The starting design is a 66-residue helical minibinder that lies against its target, a transcription regulator PadR N-terminal domain-containing protein, mainly through its second helix. All structures and effects on binding here are computed estimates, presumably reasonable but not measured.

Target sequence: MTREHTSSSEYAEQLATQLRKGFLAYCVLKTCSHEPKYTSDIITQLRDAELVVVEGTIYPLLSRLQKDGLLSHEWQESEHGPPRKYYKTTDFGDEVVTQVGKKIAALTATMKKL

Starting design: ESWLERIKRKIEEFFRDGATDERLNEITRENADEIDGFEFEAKKEGTKEERRLIERFLRKVFKLLN

The two are predicted to dock like this:
Amino acid sequence: MTREHTSSSEYAEQLATQLRKGFLAYCVLKTCSHEPKYTSDIITQLRDAELVVVEGTIYPLLSRLQKDGLLSHEWQESEHGPPRKYYKTTDFGDEVVTQVGKKIAALTATMKKL
Amino acid sequence: ESWLERIKRKIEEFFRDGATDERLNEITRENADEIDGFEFEAKKEGTKEERRLIERFLRKVFKLLN
Repeated sequence: MTREHTSSSEYAEQLATQLRKGFLAYCVLKTCSHEPKYTSDIITQLRDAELVVVEGTIYPLLSRLQKDGLLSHEWQESEHGPPRKYYKTTDFGDEVVTQVGKKIAALTATMKKL
Repeated sequence: ESWLERIKRKIEEFFRDGATDERLNEITRENADEIDGFEFEAKKEGTKEERRLIERFLRKVFKLLN
């Protein structure tokens, strides 16, 4: 569904926003696919990988990925600190990570030919 | 000061101090596990005030995505 824009900059930003949302989702899933991760670990790893991230956007994304069956979570109680929520990919999530990774690689190879 | 008192205080100060997006992002970056813990404890044994506070904060967090 396309809306009319008044400037090329506004349209470009809309497209970039959609790209970032999908790519961020893949990055979050990939981070969790190696081993379970606390929310703070996910944020730290994305920042250390130099992905430009508004950290608050991680929460809605994690919620959506869980609702869609790609992530699960568990709680770890602590004697002296907060109970901590940690995430891992489901079997379905692992399959999605693998498939999206292949699509990203194919997309970047295609772009180099243009 | 317990971790719960600390995160409650930070969220209260956030709303008192103008609730800017920059401050919201800073708090979530530095306190992600405590925010998760506060939500957990508020649902389990929290007061109405505590539940309202964390729910209001998380509504702001969810709006950053959009």

The binder's second helix runs from the target's Glu55, Gly56 and Tyr59, past Thr39 and Ser40, to the strand residues Trp75, Arg84 and Lys85. Its first helix touches the target loop from Gly81 to Pro83, and its third rests on the target helix bearing Tyr59 and Pro60. Each mutant carries one binder replacement and is compared with the current lead, initially this design.

In silico, p.Asp33Val should lower affinity for the target. Asp33, in the second helix, hydrogen-bonds to the target's Ser40 and forms a salt bridge with its Arg84. A valine side chain can do neither, which may explain the loss, although the mutant cannot be placed reliably on the target.

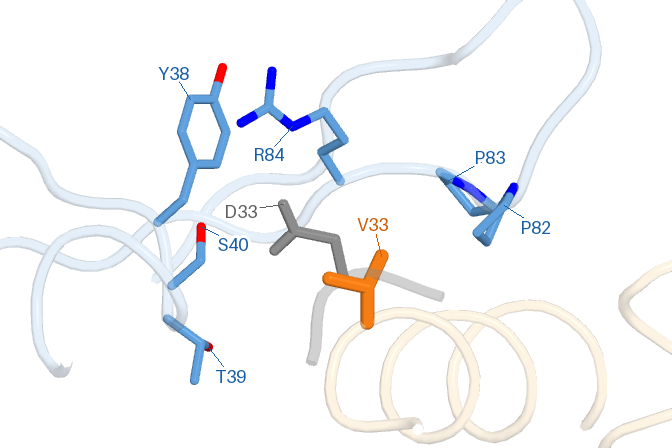
Close-up of p.Asp33Val, with the old side chain gray, the new one orange and target residues, including Ser40 and Arg84, blue. Dashes in these pictures mark polar contacts in a single prediction; the text counts only contacts that most of the models share.

Bottom line on p.Thr28Val: greatly improved predicted binding. In the second helix, Thr28 touches only the target's Tyr59, whereas valine also meets Glu55 and Gly56. The binder's Asp36 gains a hydrogen bond to that tyrosine too. Exchanging a hydroxyl for a methyl probably suits the aromatic neighbour, and this mutant becomes the current lead.

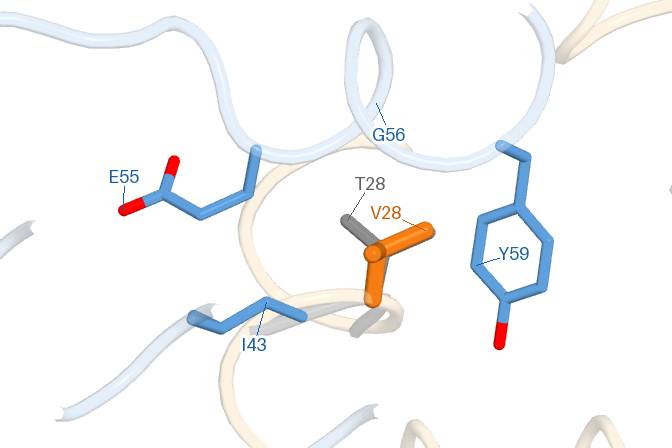
The p.Thr28Val site beside target Glu55, Gly56 and Tyr59.

From what the model says, p.Asp36Tyr likely diminishes binding sharply. Asp36, in the second helix, hydrogen-bonds to the target's Thr39 and Tyr59 and lies against Trp75 and Lys85. Tyrosine still touches these residues but trades those bonds for one to target Tyr87, apparently a poor exchange.

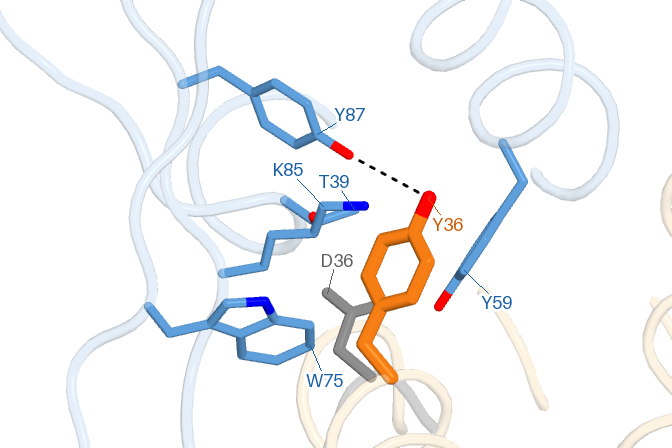
The p.Asp36Tyr site among target Thr39, Tyr59, Trp75, Lys85 and Tyr87.

Introducing p.Asp36Leu is predicted to lower binding. Leucine is nearer aspartate in size, yet it also forfeits the hydrogen bonds to target Thr39 and Tyr59, along with the Trp75 contact. The binder's Asn25 loses its bond to the target's Gly56 backbone. Both mutants suggest that filling this space cannot substitute for a short hydrogen-bond acceptor.

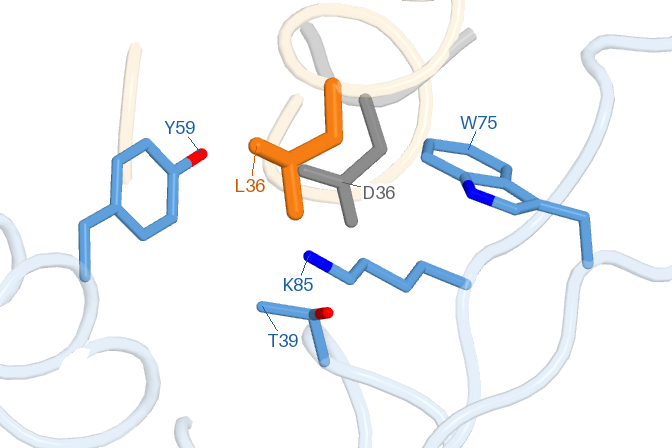
The p.Asp36Leu site with target Thr39, Tyr59, Trp75 and Lys85.

One would expect the p.Val61Met mutant to bind more tightly than the current lead. From the third helix, Val61 contacts the target's Gly56 and Tyr59; the longer, flexible methionine extends to Pro60 as well, plausibly covering this largely nonpolar patch better. The binder's Ile35 gains contact with target Tyr59 as the binder's Phe62 loses it. The replacement is kept alongside Val28.

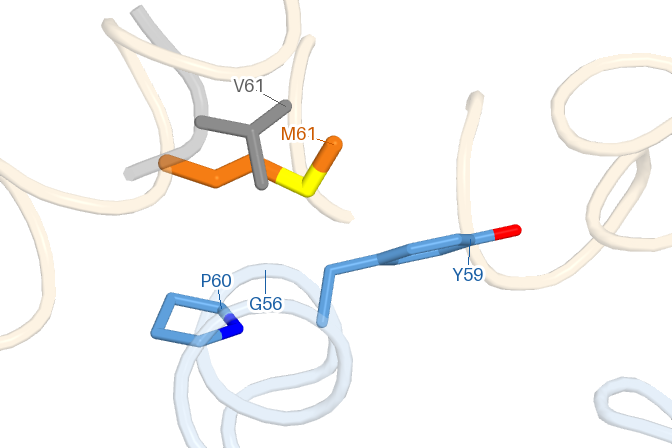
The p.Val61Met site against target Gly56, Tyr59 and Pro60.

Following p.Phe62Glu, the binder is predicted to bind about as strongly as before. Phe62, in the third helix, rests on the target's Pro60, which glutamate only grazes. That contact seems to contribute little, and the current lead keeps its phenylalanine.

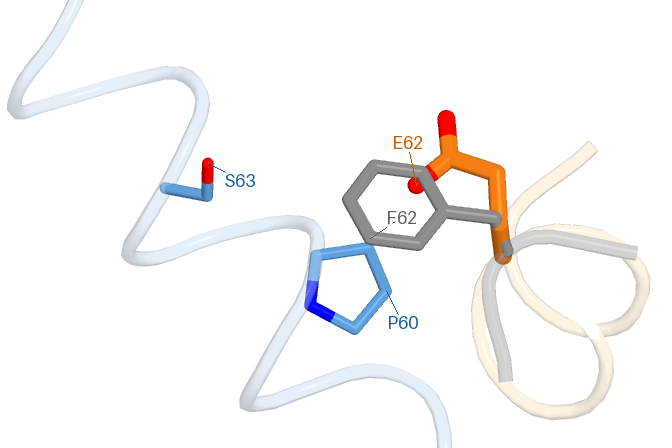
The p.Phe62Glu site near target Pro60 and Ser63.

In silico, p.Trp3Phe should reduce affinity. Trp3, in the first helix, spans the target's Gly81, Pro82 and Pro83 and hydrogen-bonds to the Gly81 backbone. Phenylalanine retains only the Pro82 contact. Its smaller ring lacks the indole NH, so both lost coverage and the missing bond may matter.

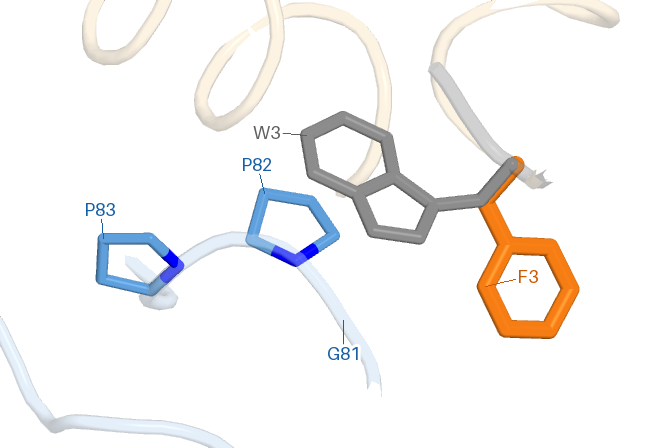
The p.Trp3Phe site at target Gly81, Pro82 and Pro83.

The bottom line for p.Gly37Val is poorer computed binding. Gly37, in the second helix, just brushes the target's Pro82 and Pro83. Valine settles against Pro82, but the binder's Asp33, Asp36 and Phe40 lose their packing against target Arg84, Trp75 and Pro83, respectively. The added bulk appears to displace its neighbours.

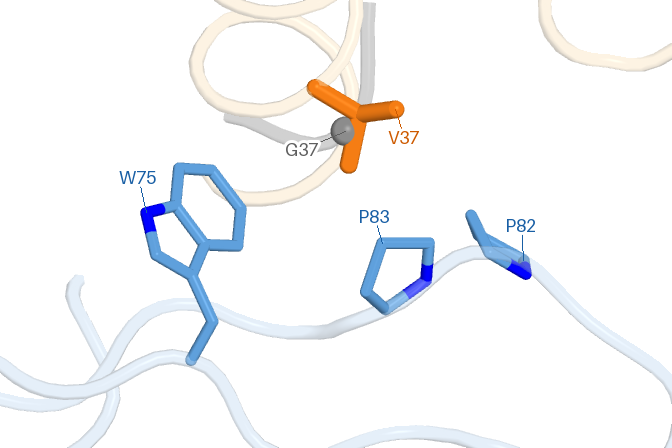
The p.Gly37Val site facing target Trp75, Pro82 and Pro83.

According to the model, p.Ala32Val likely weakens binding greatly. Ala32, in the second helix, nestles against the target's Thr39 and Ser40 while its backbone hydrogen-bonds to target Tyr59. Valine keeps the packing but loses the bond, perhaps because its branched side chain prevents so close an approach.

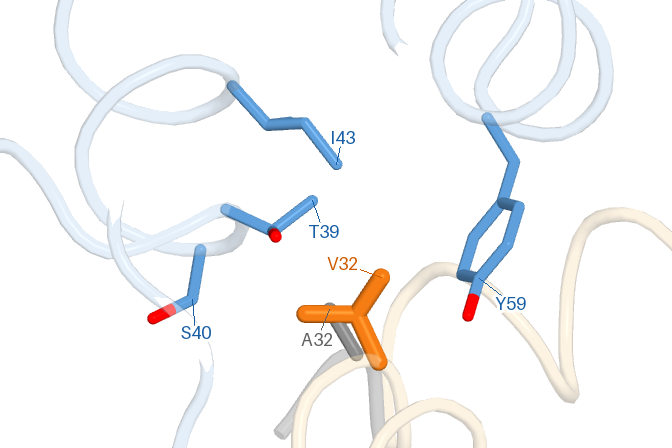
The p.Ala32Val site with target Thr39, Ser40, Ile43 and Tyr59.

Introducing p.Phe40Ile is expected to lower binding substantially. Phe40, in the second helix, contacts the target's Trp75, Glu77 and Pro83, and isoleucine no longer reaches Glu77. Contacts shift elsewhere too: the binder's Asp33 and Glu34 gain some, while its Trp3 leaves target Pro83 and its Asn25 loses the bond to target Gly56. The shorter, branched side chain may change how the binder is seated.

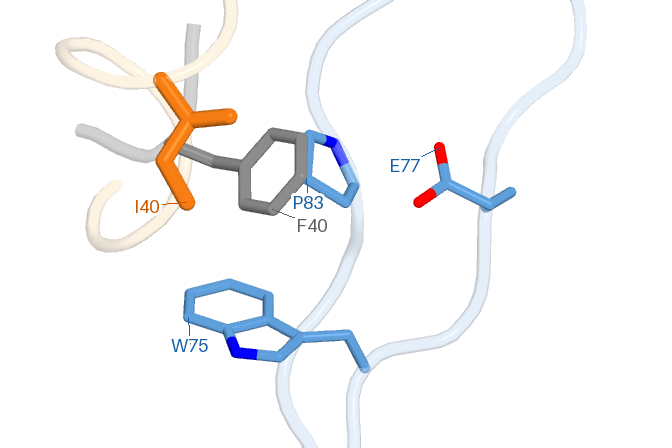
The p.Phe40Ile site beside target Trp75, Glu77 and Pro83.

One would expect the p.Ala32Phe mutant to bind far more weakly than the current lead. The ring touches the target's Ser40 and Ile43, but alanine's contact with target Thr39 and backbone bond to target Tyr59 disappear. The binder's Asp33 also loses a hydrogen bond to target Ser40. As with valine, lack of room is the likely cause.

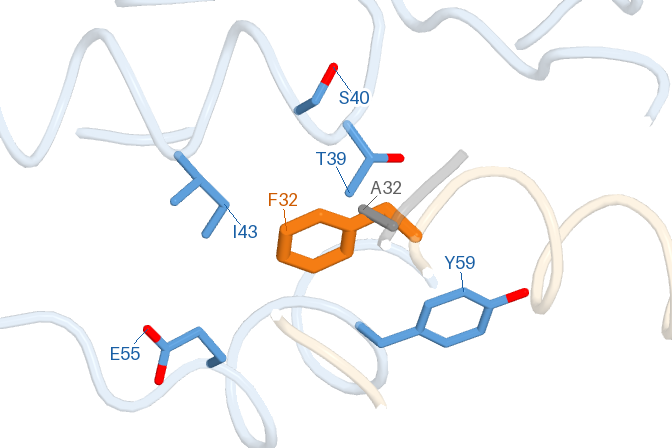
The p.Ala32Phe site among target Thr39, Ser40, Ile43 and Tyr59.

Following p.Phe40Arg, modelled binding is about as strong as before. Arginine preserves phenylalanine's contacts with the target's Trp75 and Pro83 and forms a salt bridge with Glu77. Set beside isoleucine, this suggests that reach and a flat end group matter more here than hydrophobicity alone. The current lead is unchanged.

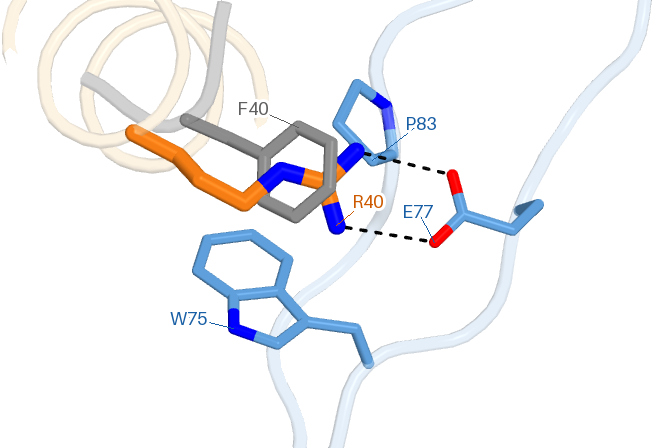
The p.Phe40Arg site with target Trp75, Glu77 and Pro83.

In silico, p.Gly37Tyr should lower affinity. Tyrosine lies against the target's Trp75, Pro82 and Pro83, making much more contact than glycine. Like valine, however, it costs the binder's Phe40 its contact with target Pro83, so this space is probably best left open.

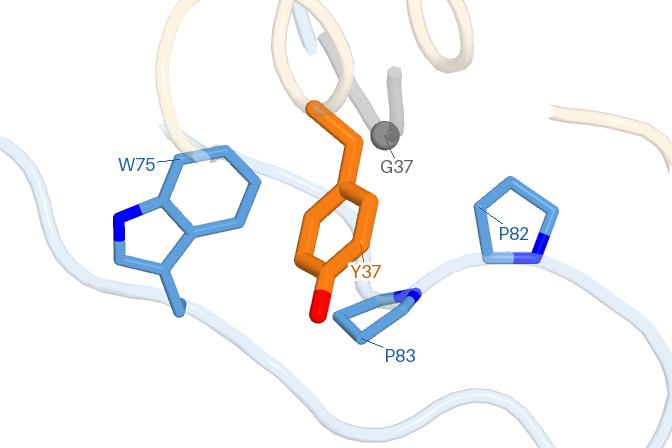
The p.Gly37Tyr site near target Trp75, Pro82 and Pro83.

Bottom line on p.Leu65Ser: improved binding is predicted. At the end of the third helix, leucine and serine both touch the target's Pro60, so the contacts do not explain the gain. Ser65 joins Val28 and Met61 in the current lead.

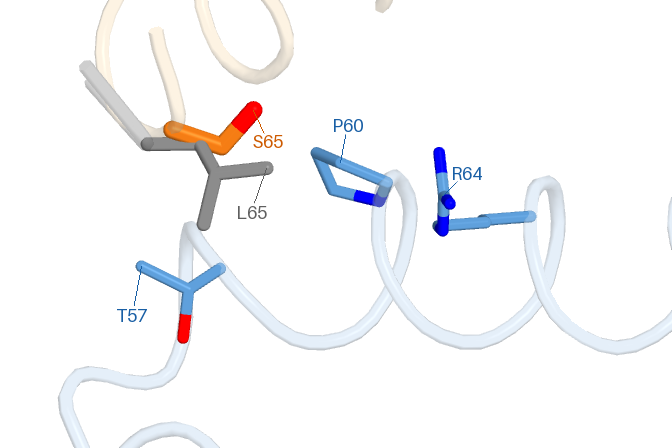
The p.Leu65Ser site beside target Thr57, Pro60 and Arg64.

From what the model says, p.Met61Gln likely diminishes binding severely. Methionine covers the target's Gly56, Tyr59 and Pro60, whereas glutamine finds no lasting contact. Farther away, the binder's Trp3 and Asp33 lose hydrogen bonds to the target backbone. Glutamine is about as long as methionine, so its polar amide is the probable mismatch.

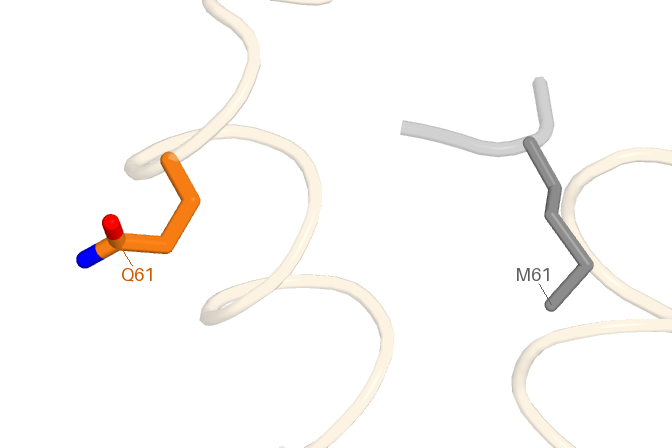
Close-up of p.Met61Gln, with the old binder laid onto the new pose and no target residue near enough to draw.

Following p.Val28Ala, the binder is expected to bind more weakly. Alanine keeps valine's contact with the target's Glu55 but falls short of Tyr59, and the binder's Asp36 loses both its packing and its hydrogen bond with that tyrosine. Valine may therefore support a neighbouring polar contact in a way that neither alanine nor threonine does.

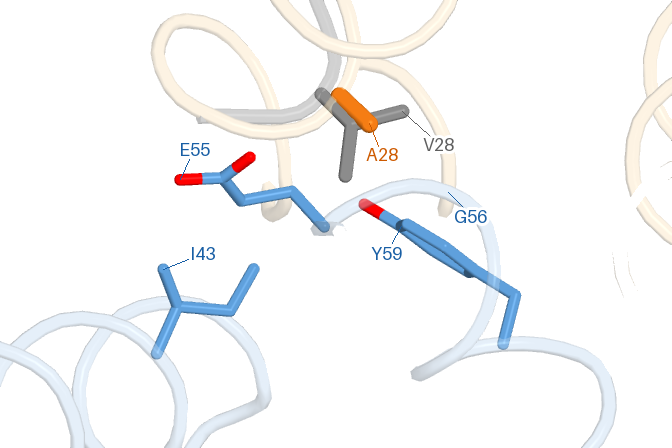
The p.Val28Ala site with target Glu55, Gly56 and Tyr59.

The best design of the series carries p.Thr28Val, p.Val61Met and p.Leu65Ser. It is predicted to bind far better than the starting design, with a confidently modelled interface.

Final design: ESWLERIKRKIEEFFRDGATDERLNEIVRENADEIDGFEFEAKKEGTKEERRLIERFLRKMFKLSN

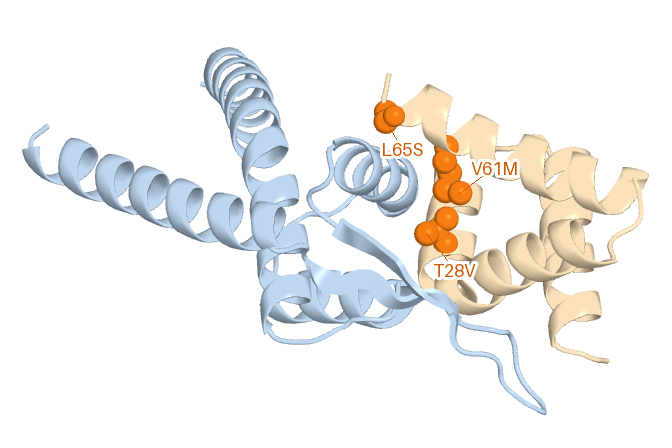
The final complex, with the target pale blue, the binder pale orange and side chains that differ from the start as orange spheres.

The predictions favor a binder that surrounds the target's Tyr59 with nonpolar packing and well-placed hydrogen bonds. On the binder, that means valine at 28, methionine at 61, a small alanine at 32 whose backbone can reach the tyrosine, and aspartate at 36, which also bonds to target Thr39. Aspartate at binder position 33 suits the target's Ser40 and Arg84. Around the target's Trp75 and proline-containing loop, the favored binder residues are tryptophan at 3, glycine at 37 and a long, flat-ended phenylalanine or arginine at 40.

Near the binder's end, position 62 tolerates glutamate and 65 does better with serine than leucine. The changes to avoid are added bulk at 32 or 37, nonpolar or aromatic substitutes for the interface aspartates, a polar amide at 61, and shorter side chains at 3, 28 or 40.